Student: The target is a Kazal-like domain-containing protein from Neopterygii: MWNFTQLTFVLLSVAVLARGASLPDGTTEADCSQYSMPMCPRNYEPVCGSDGTSYSNECMLCFENMEQKSDVHIRRKGEC

The starting antibody Fv is: VH: QITLKESGPTLVKPTQTLTLTCTFSGFSSPISLISASWIRQPPGKALEWLASIDWENEKYYNPSLKSRLTVTKDTSKNQVVLTMTNMDPVDTATYYCARETPYFFKSWGQGTLVTVSS VL: DIQMTQSPSSLSTSVGDRVTITCRASQDIDIFVAWYQQKPGKAPKLLIYDATFLVSGVASRFSGSGSGTDFTFTISSLQPEDVATYFCQQTYDWRATFGQGTKLEIK

Predicted starting complex, target first:
């Protein structure tokens, strides 16, 4: 049986990743669970994807991941 | 990769009803979460949007054609179906299905040419 | 309905040339325009959305600009594989309307 500390760490790590946590390579997981895809907000808050593509906002990166079954992360805020 | 494929008759007589089917494959989500659209293109002419059905099953129709169009989903078959009544030779076109988000069309089927003639 | 007026209707130019195509909306549509490439017998391919954003995998020689009512699509250096018809589309509302197209040829 896992001790309480190990279970807590695993749960916290998953929650942080699901909410835009930083990754070891310096990219960030997008928080895609907050969006009702394919309907994305139309706000201009660009992000640079780990694939080198600029996205008009985080939701559009999330949609691309869903449609292509890909795992693009956020390299930084702003355009590439 | 999500793929889309149109199927249905390629020749229709004037006044008949056209039924076209768009079949989705290669996706992990159920079709109930997919927004789909029908767009046609008469030979050598501009694209014309016909109808859309979104992930909440809300339906949108081109106002100039609304009385002739019906769009539905069949989730058991991963299909979106377009029905267009009272076909006329001016309706001769290539008919495409496409996945919509939010209002642009990233994934398209190959299209099917429908000829309306006696 | 929002109408999209595209120009020129056709264009013949040389490999390596800069190509510019324009699209005018009948009302202010912010940045909400998309650009498509369509080769003969094929479905349209989305190149650009929200005026300036290239779709993943689209070559960097393609670009878009503009806001409000006036929008521009540019190929910085025409390649032989770029022979196609190009369309703009307003993406401002659910009533998709398309420009008439620009047929691009190499002379």
């Amino acid at each position: 049986m896992w001790n309480f500390t190990q279970l807590t760490f695993v749960l916290l790590s998953v929650a942080v990743l699901a909410r835009g946590a930083s990754l070891p390579d310096g990219t960030t997981e997008a928080d895609c669970s907050q969006y009702s895809m394919p309907m994305c907000p139309r706000n201009y808050e660009p992000v640079c994807g780990s694939d080198g593509t600029s996205y008009s906002n985080e939701c559009m990166l999330c949609f691309e991941n869903m449609e292509q079954k890909s795992d693009v992360h956020i390299r930084r805020k702003g355009e590439c | 990769q999500i793929t889309l494929k149109e199927s249905g008759p390629t020749l229709v007589k004037p006044t008949q009803t056209l039924t076209l089917t768009c079949t989705f494959s290669g996706f992990s989500s159920p079709i109930s979460l997919i927004s789909a659209s029908w767009i046609r293109q008469p030979p050598g002419k501009a694209l014309e949007w016909l109808a859309s059905i979104d992930w909440e099953n809300e339906k949108y129709y081109n106002p100039s054609l609304k009385s002739r169009l019906t769009v539905t989903k069949d989730t058991s078959k991963n299909q979106v179906v377009l029905t267009m009544t009272n076909m006329d030779p001016v309706d001769t076109a290539t008919y495409y299905c496409a996945r919509e988000t939010p209002y642009f069309f990233k994934s398209w089927g190959q299209g099917t040419l429908v000829t309306v003639s006696s | 309905d929002i109408q999209m007026t595209q120009s020129p209707s056709s264009l013949s130019t040389s490999v390596g040339d800069r190509v510019t195509i324009t699209c005018r909306a009948s009302q202010d549509i912010d940045i909400f325009v998309a650009w498509y490439q369509q080769k003969p017998g094929k479905a349209p391919k989305l190149l650009i959305y929200d005026a300036t954003f290239l779709v993943s995998g689209v070559a960097s020689r393609f670009s878009g600009s503009g806001s409000g009512t006036d929008f521009t699509f540019t190929i910085s250096s025409l390649q032989p594989e770029d022979v196609a018809t190009y369309f703009c589309q307003q993406t401002y509302d659910w009533r998709a309307t398309f420009g008439q197209g620009t047929k691009l040829e190499i002379k």

Tutor: All structures and mutation effects here come from computational prediction, not measurement.

Student: Numbering each chain sequentially, with H: for heavy, L: for light and no prefix for the target, what happens to binding with L:D50I?

Tutor: It is predicted to deteriorate. L:D50 in CDR-L2 forms a salt bridge with R42, and with isoleucine there is no reliable pose. A hydrocarbon side chain probably leaves the arginine's charge without a partner. The starting design remains the template, our best so far.

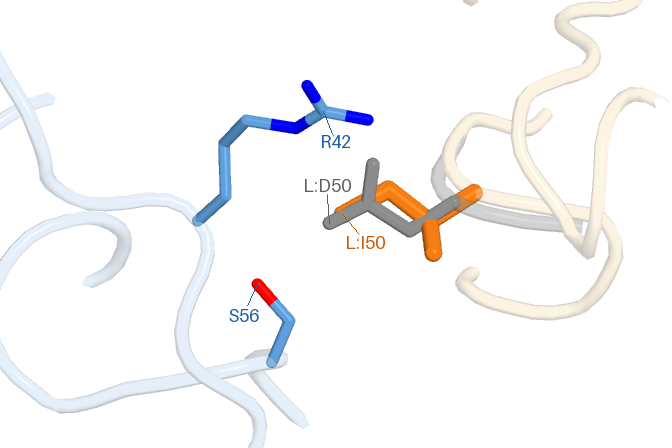
L:D50I beside R42 and S56, with the old side chain gray, the new one orange and target residues blue. Only one of the repeated predictions is pictured each time, with dashes for its possible hydrogen bonds; the text counts only contacts that most of the models share.

Student: L:T91S: keep or toss?

Tutor: Either, as predicted binding hardly changes, so the template stands. In CDR-L3, L:T91 hydrogen-bonds to R42 through both backbone and side chain. Serine retains only the backbone bond, suggesting that the other is dispensable.

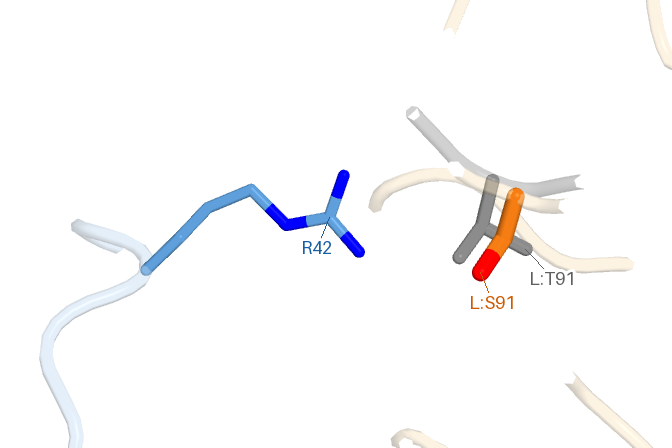
L:T91S with target residue R42.

Student: Would the binder hold on more firmly with H:K106R?

Tutor: Yes, more firmly in the prediction, and this becomes the template. The CDR-H3 arginine preserves lysine's salt bridge with E64 and also rests against F63, while H:R99 gains contact with P38. Its broad, flat guanidinium group may suit a spot where an acid adjoins an aromatic ring.

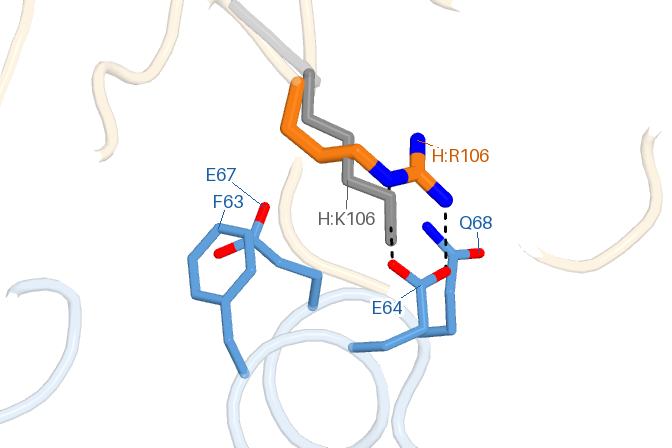
H:K106R near F63, E64, E67 and Q68, with the old binder superimposed on the new pose.

Student: True or false: the H:T101F design binds less tightly than the template.

Tutor: False; computed binding is roughly equal, and the template stays. In CDR-H3, threonine hydrogen-bonds to the P38 backbone and touches F63. Phenylalanine gives up that bond and lies against P38, C40, M60 and F63. Elsewhere, H:W55 gains contact with P38 and H:R106 with E67, but H:R99 leaves P38 and L:T91 loses a hydrogen bond to R42. The gains and losses may cancel.

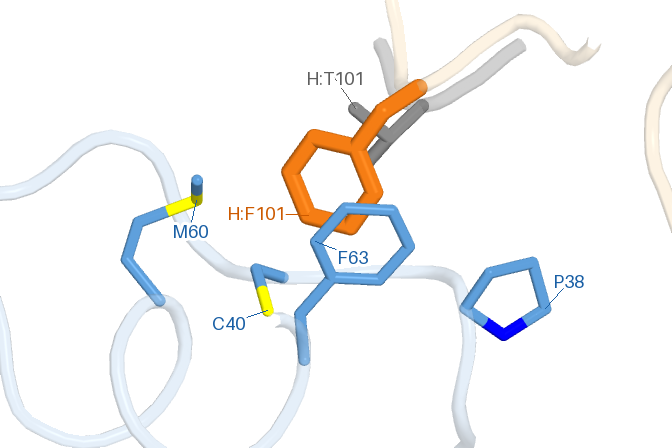
H:T101F with P38, C40, M60 and F63.

Student: Can L:F53H be regarded as beneficial?

Tutor: No, it is predicted to be highly detrimental. L:F53 in CDR-L2 nestles among Y44, P46, S54, Y55, S56 and E79. Histidine yields no dependable pose, perhaps because its smaller, more polar ring covers this patch poorly.

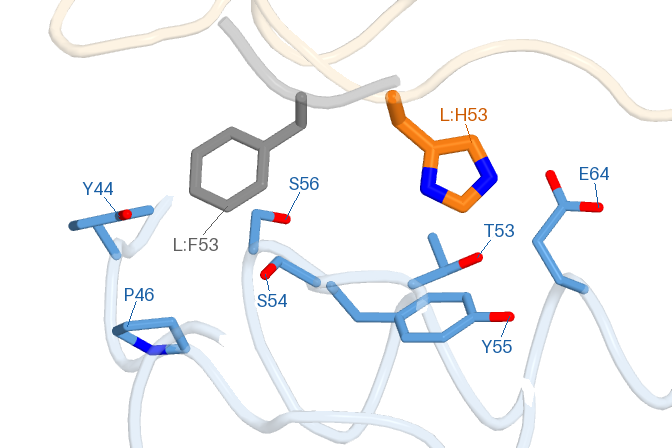
L:F53H with target residues including Y44, P46, S54, Y55 and S56.

Student: Compare H:S107R with the template: which binds more tightly?

Tutor: Neither; they look equivalent as modelled, so serine stays. This CDR-H3 position trades a hydrogen bond to E67 for a salt bridge. Meanwhile H:I2 loses touch with E67 and H:T101 loses its bond to the P38 backbone, which may offset the new charge pair.

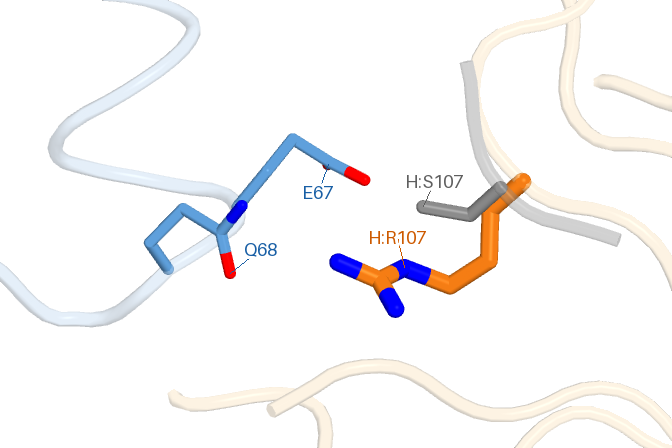
H:S107R beside E67 and Q68.

Student: What happens when the binder carries H:E56S?

Tutor: Binding is expected to stay level, and the template is unchanged. Neither residue makes a lasting contact with the target from this CDR-H2 position, which probably explains why removing the charge matters so little.

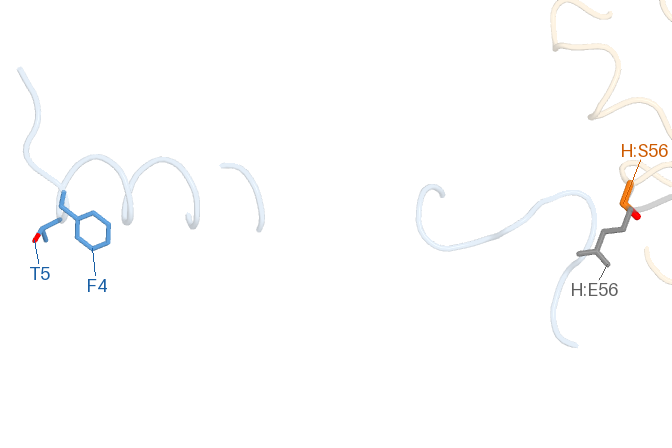
H:E56S with target residues F4 and T5.

Student: Keep or toss H:R99D?

Tutor: Toss; predicted binding worsens sharply. H:R99 in CDR-H3 leans on P38 and E67 and forms a salt bridge with the latter. The aspartate design cannot be placed with confidence. A short acidic side chain would plausibly lose that reach and repel E67.

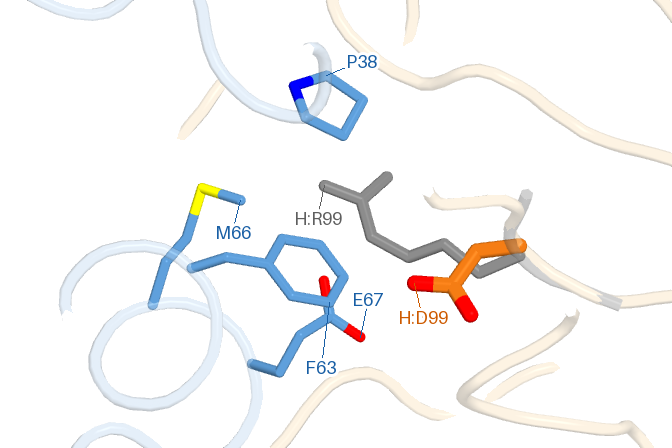
H:R99D superimposed on the template's pose, with P38, F63, M66 and E67.

Student: Would L:F53S give a firmer hold?

Tutor: No, a much weaker one is predicted, with no trustworthy pose. Serine is probably too small to replace the ring's packing against Y44, P46 and the stretch from S54 to S56.

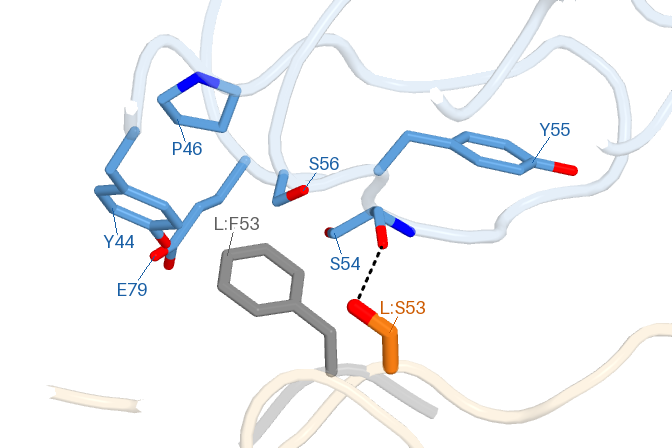
L:F53S with Y44, P46, S54, Y55, S56 and E79.

Student: True or false: L:F53T binds less tightly than the template.

Tutor: True, far less tightly by prediction, and again the pose is uncertain. Threonine has a methyl group that serine lacks, but that seems a poor substitute for a broad aromatic face against Y44 and P46.

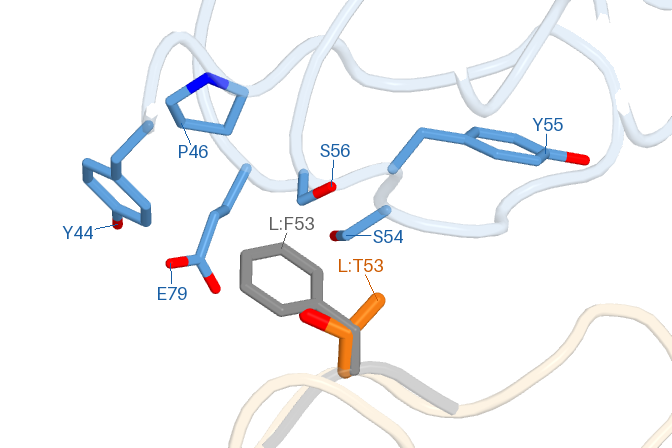
L:F53T overlaid on the template's pose, with Y44, P46, S54, Y55, S56 and E79.

Student: Does L:Y49F help the binder engage the target?

Tutor: No, it does great harm to predicted binding. This framework tyrosine hydrogen-bonds to the S56 backbone and sits against S56 and M60. Phenylalanine lacks only the hydroxyl, yet no convincing pose emerges, which points to that hydrogen bond as an anchor.

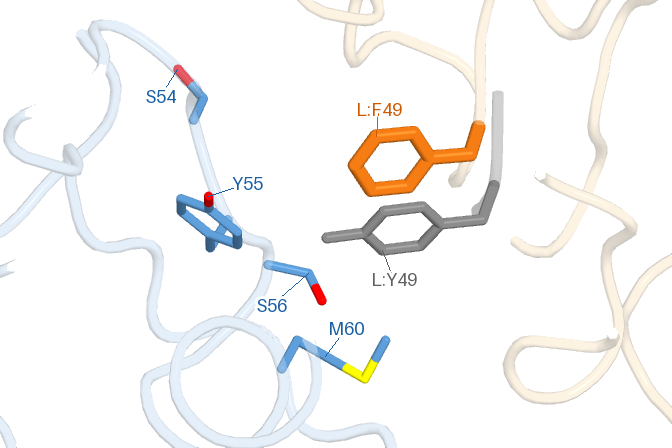
L:Y49F beside S54, Y55, S56 and M60.

Student: Which binds more tightly, L:Y49L or the template?

Tutor: The template, by a wide computed margin. Leucine could offer M60 a hydrophobic surface, but its placement is unresolved. Like phenylalanine, it has no hydroxyl for the S56 backbone, so hydrophobicity alone appears insufficient.

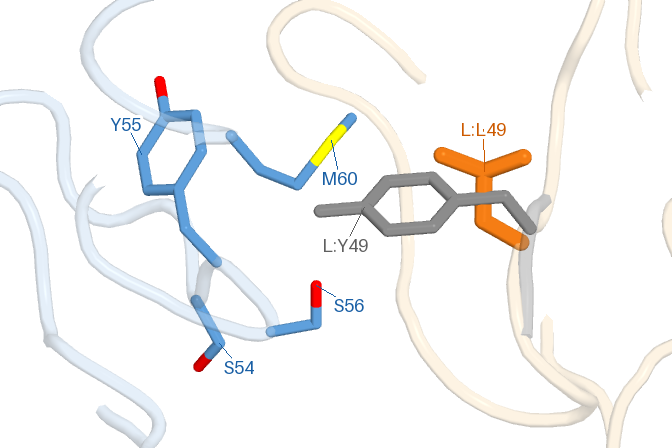
L:Y49L overlaid on the template's pose, with S54, Y55, S56 and M60.

Student: What happens to binding with H:P102W?

Tutor: It is predicted to improve, and this design becomes the template. The CDR-H3 proline touches only M39. Tryptophan spreads over C40, P41, R42 and M60 and hydrogen-bonds to the C40 backbone, while its own backbone bonds to R42. The gain may come from a large ring that offers both packing surface and an NH donor.

The surroundings shift too. H:S29 and H:L33 meet P38, H:R99 moves its packing from P38 and E67 to F63, and H:T101 loses its hydrogen bond to P38.

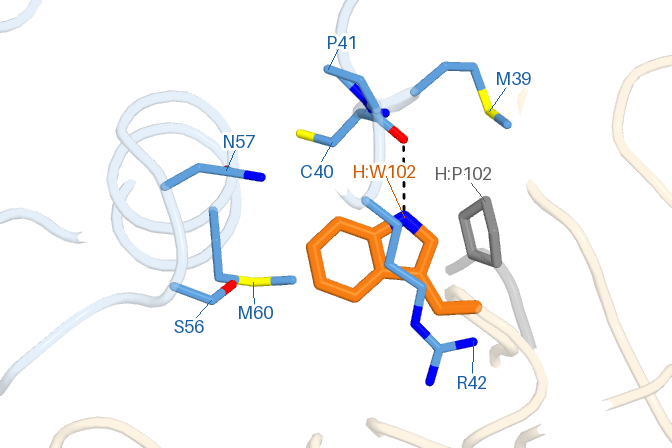
H:P102W with target residues including M39, C40, P41, R42 and M60.

Student: H:T101F on this template: keep or toss?

Tutor: Keep; predicted binding improves greatly, making this the template. Threonine now only grazes M60 and F63, whereas phenylalanine fits against both and C40. H:F27 and H:R99 gain packing with E67, and H:S28 bonds to the M66 backbone, although H:R106 loses contact with F63 and E67, and H:S107 its bond to E67.

The same mutation is neutral without H:P102W, so its benefit depends on that neighbour. One reading is that threonine's bond to P38 is already gone, letting the ring add hydrophobic contact at little cost.

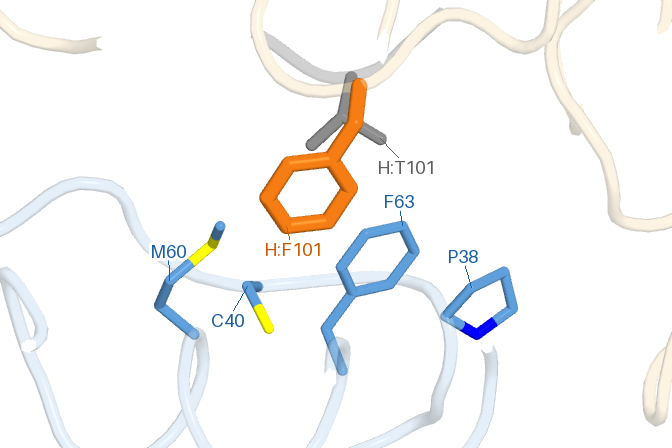
H:T101F beside P38, C40, M60 and F63.

Student: Would the binder now hold on more firmly with L:F53T?

Tutor: No, far less firmly, according to the prediction. Threonine merely brushes Y44, S54 and S56, where phenylalanine covers the whole patch. L:Y49 gains a hydrogen bond to S56, but H:G26 loses its backbone bond to K69, and H:F27 and H:R99 their packing with E67. Removing the ring seems to disturb the heavy chain's fit as well.

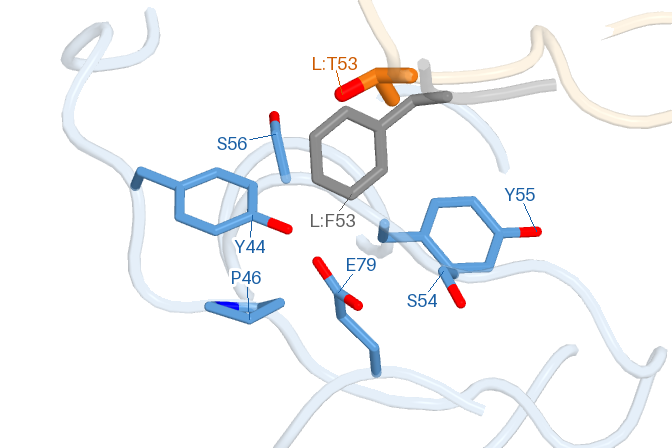
L:F53T with Y44, P46, S54, Y55, S56 and E79.

Student: True or false: L:F53A binds less tightly than the template.

Tutor: True; computed binding is far weaker. Alanine maintains none of the ring's contacts. Since it is nonpolar, the losses at this position probably reflect size and shape as well as any added polarity.

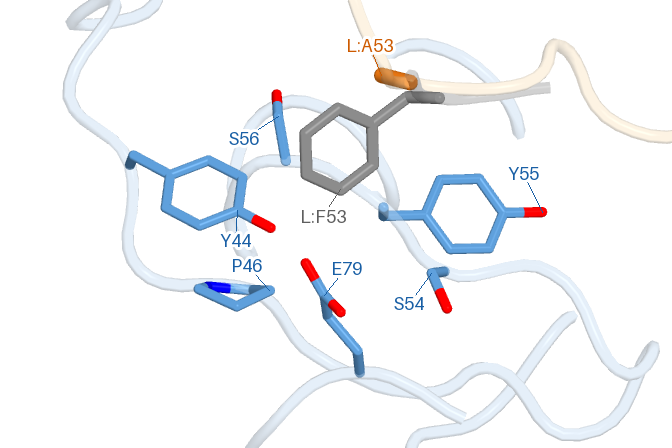
L:F53A with Y44, P46, S54, Y55, S56 and E79.

Student: Which design ranks best overall?

Tutor: The one carrying H:T101F, H:P102W and H:K106R, which has a confidently modelled interface and far better predicted binding than the start: VH: QITLKESGPTLVKPTQTLTLTCTFSGFSSPISLISASWIRQPPGKALEWLASIDWENEKYYNPSLKSRLTVTKDTSKNQVVLTMTNMDPVDTATYYCAREFWYFFRSWGQGTLVTVSS VL: DIQMTQSPSSLSTSVGDRVTITCRASQDIDIFVAWYQQKPGKAPKLLIYDATFLVSGVASRFSGSGSGTDFTFTISSLQPEDVATYFCQQTYDWRATFGQGTKLEIK

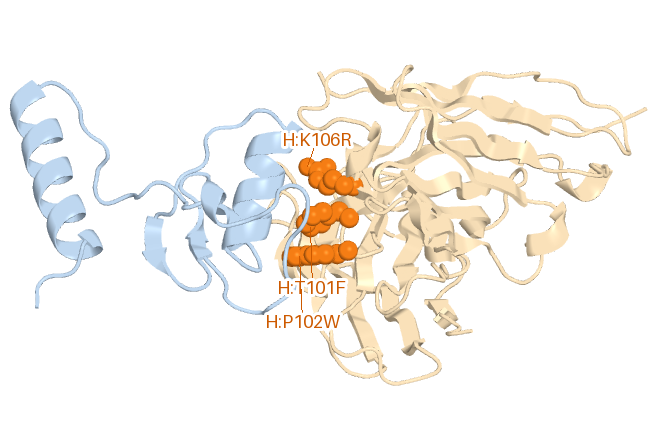
The final complex, with the target pale blue, the binder pale orange and side chains that differ from the start as orange spheres.

Student: What does this target want from a binder?

Tutor: The predictions favor neighbouring aromatics in CDR-H3: tryptophan at H:102 against C40, P41, R42 and M60 and, once that is present, phenylalanine at H:101 against C40, M60 and F63. They also favor complementary charges, with arginines at H:99 and H:106 for E67 and E64, and aspartate at L:50 for R42. The light chain does best with phenylalanine at L:53 over the patch around Y44 and P46, and tyrosine at L:49 for the S56 backbone.

They argue against a smaller or more polar residue at L:53, losing the hydroxyl at L:49, a hydrophobic replacement for the acid at L:50, and reversing the charge at H:99. The mutations tried at L:91, H:56 and H:107 are tolerated but bring no predicted gain.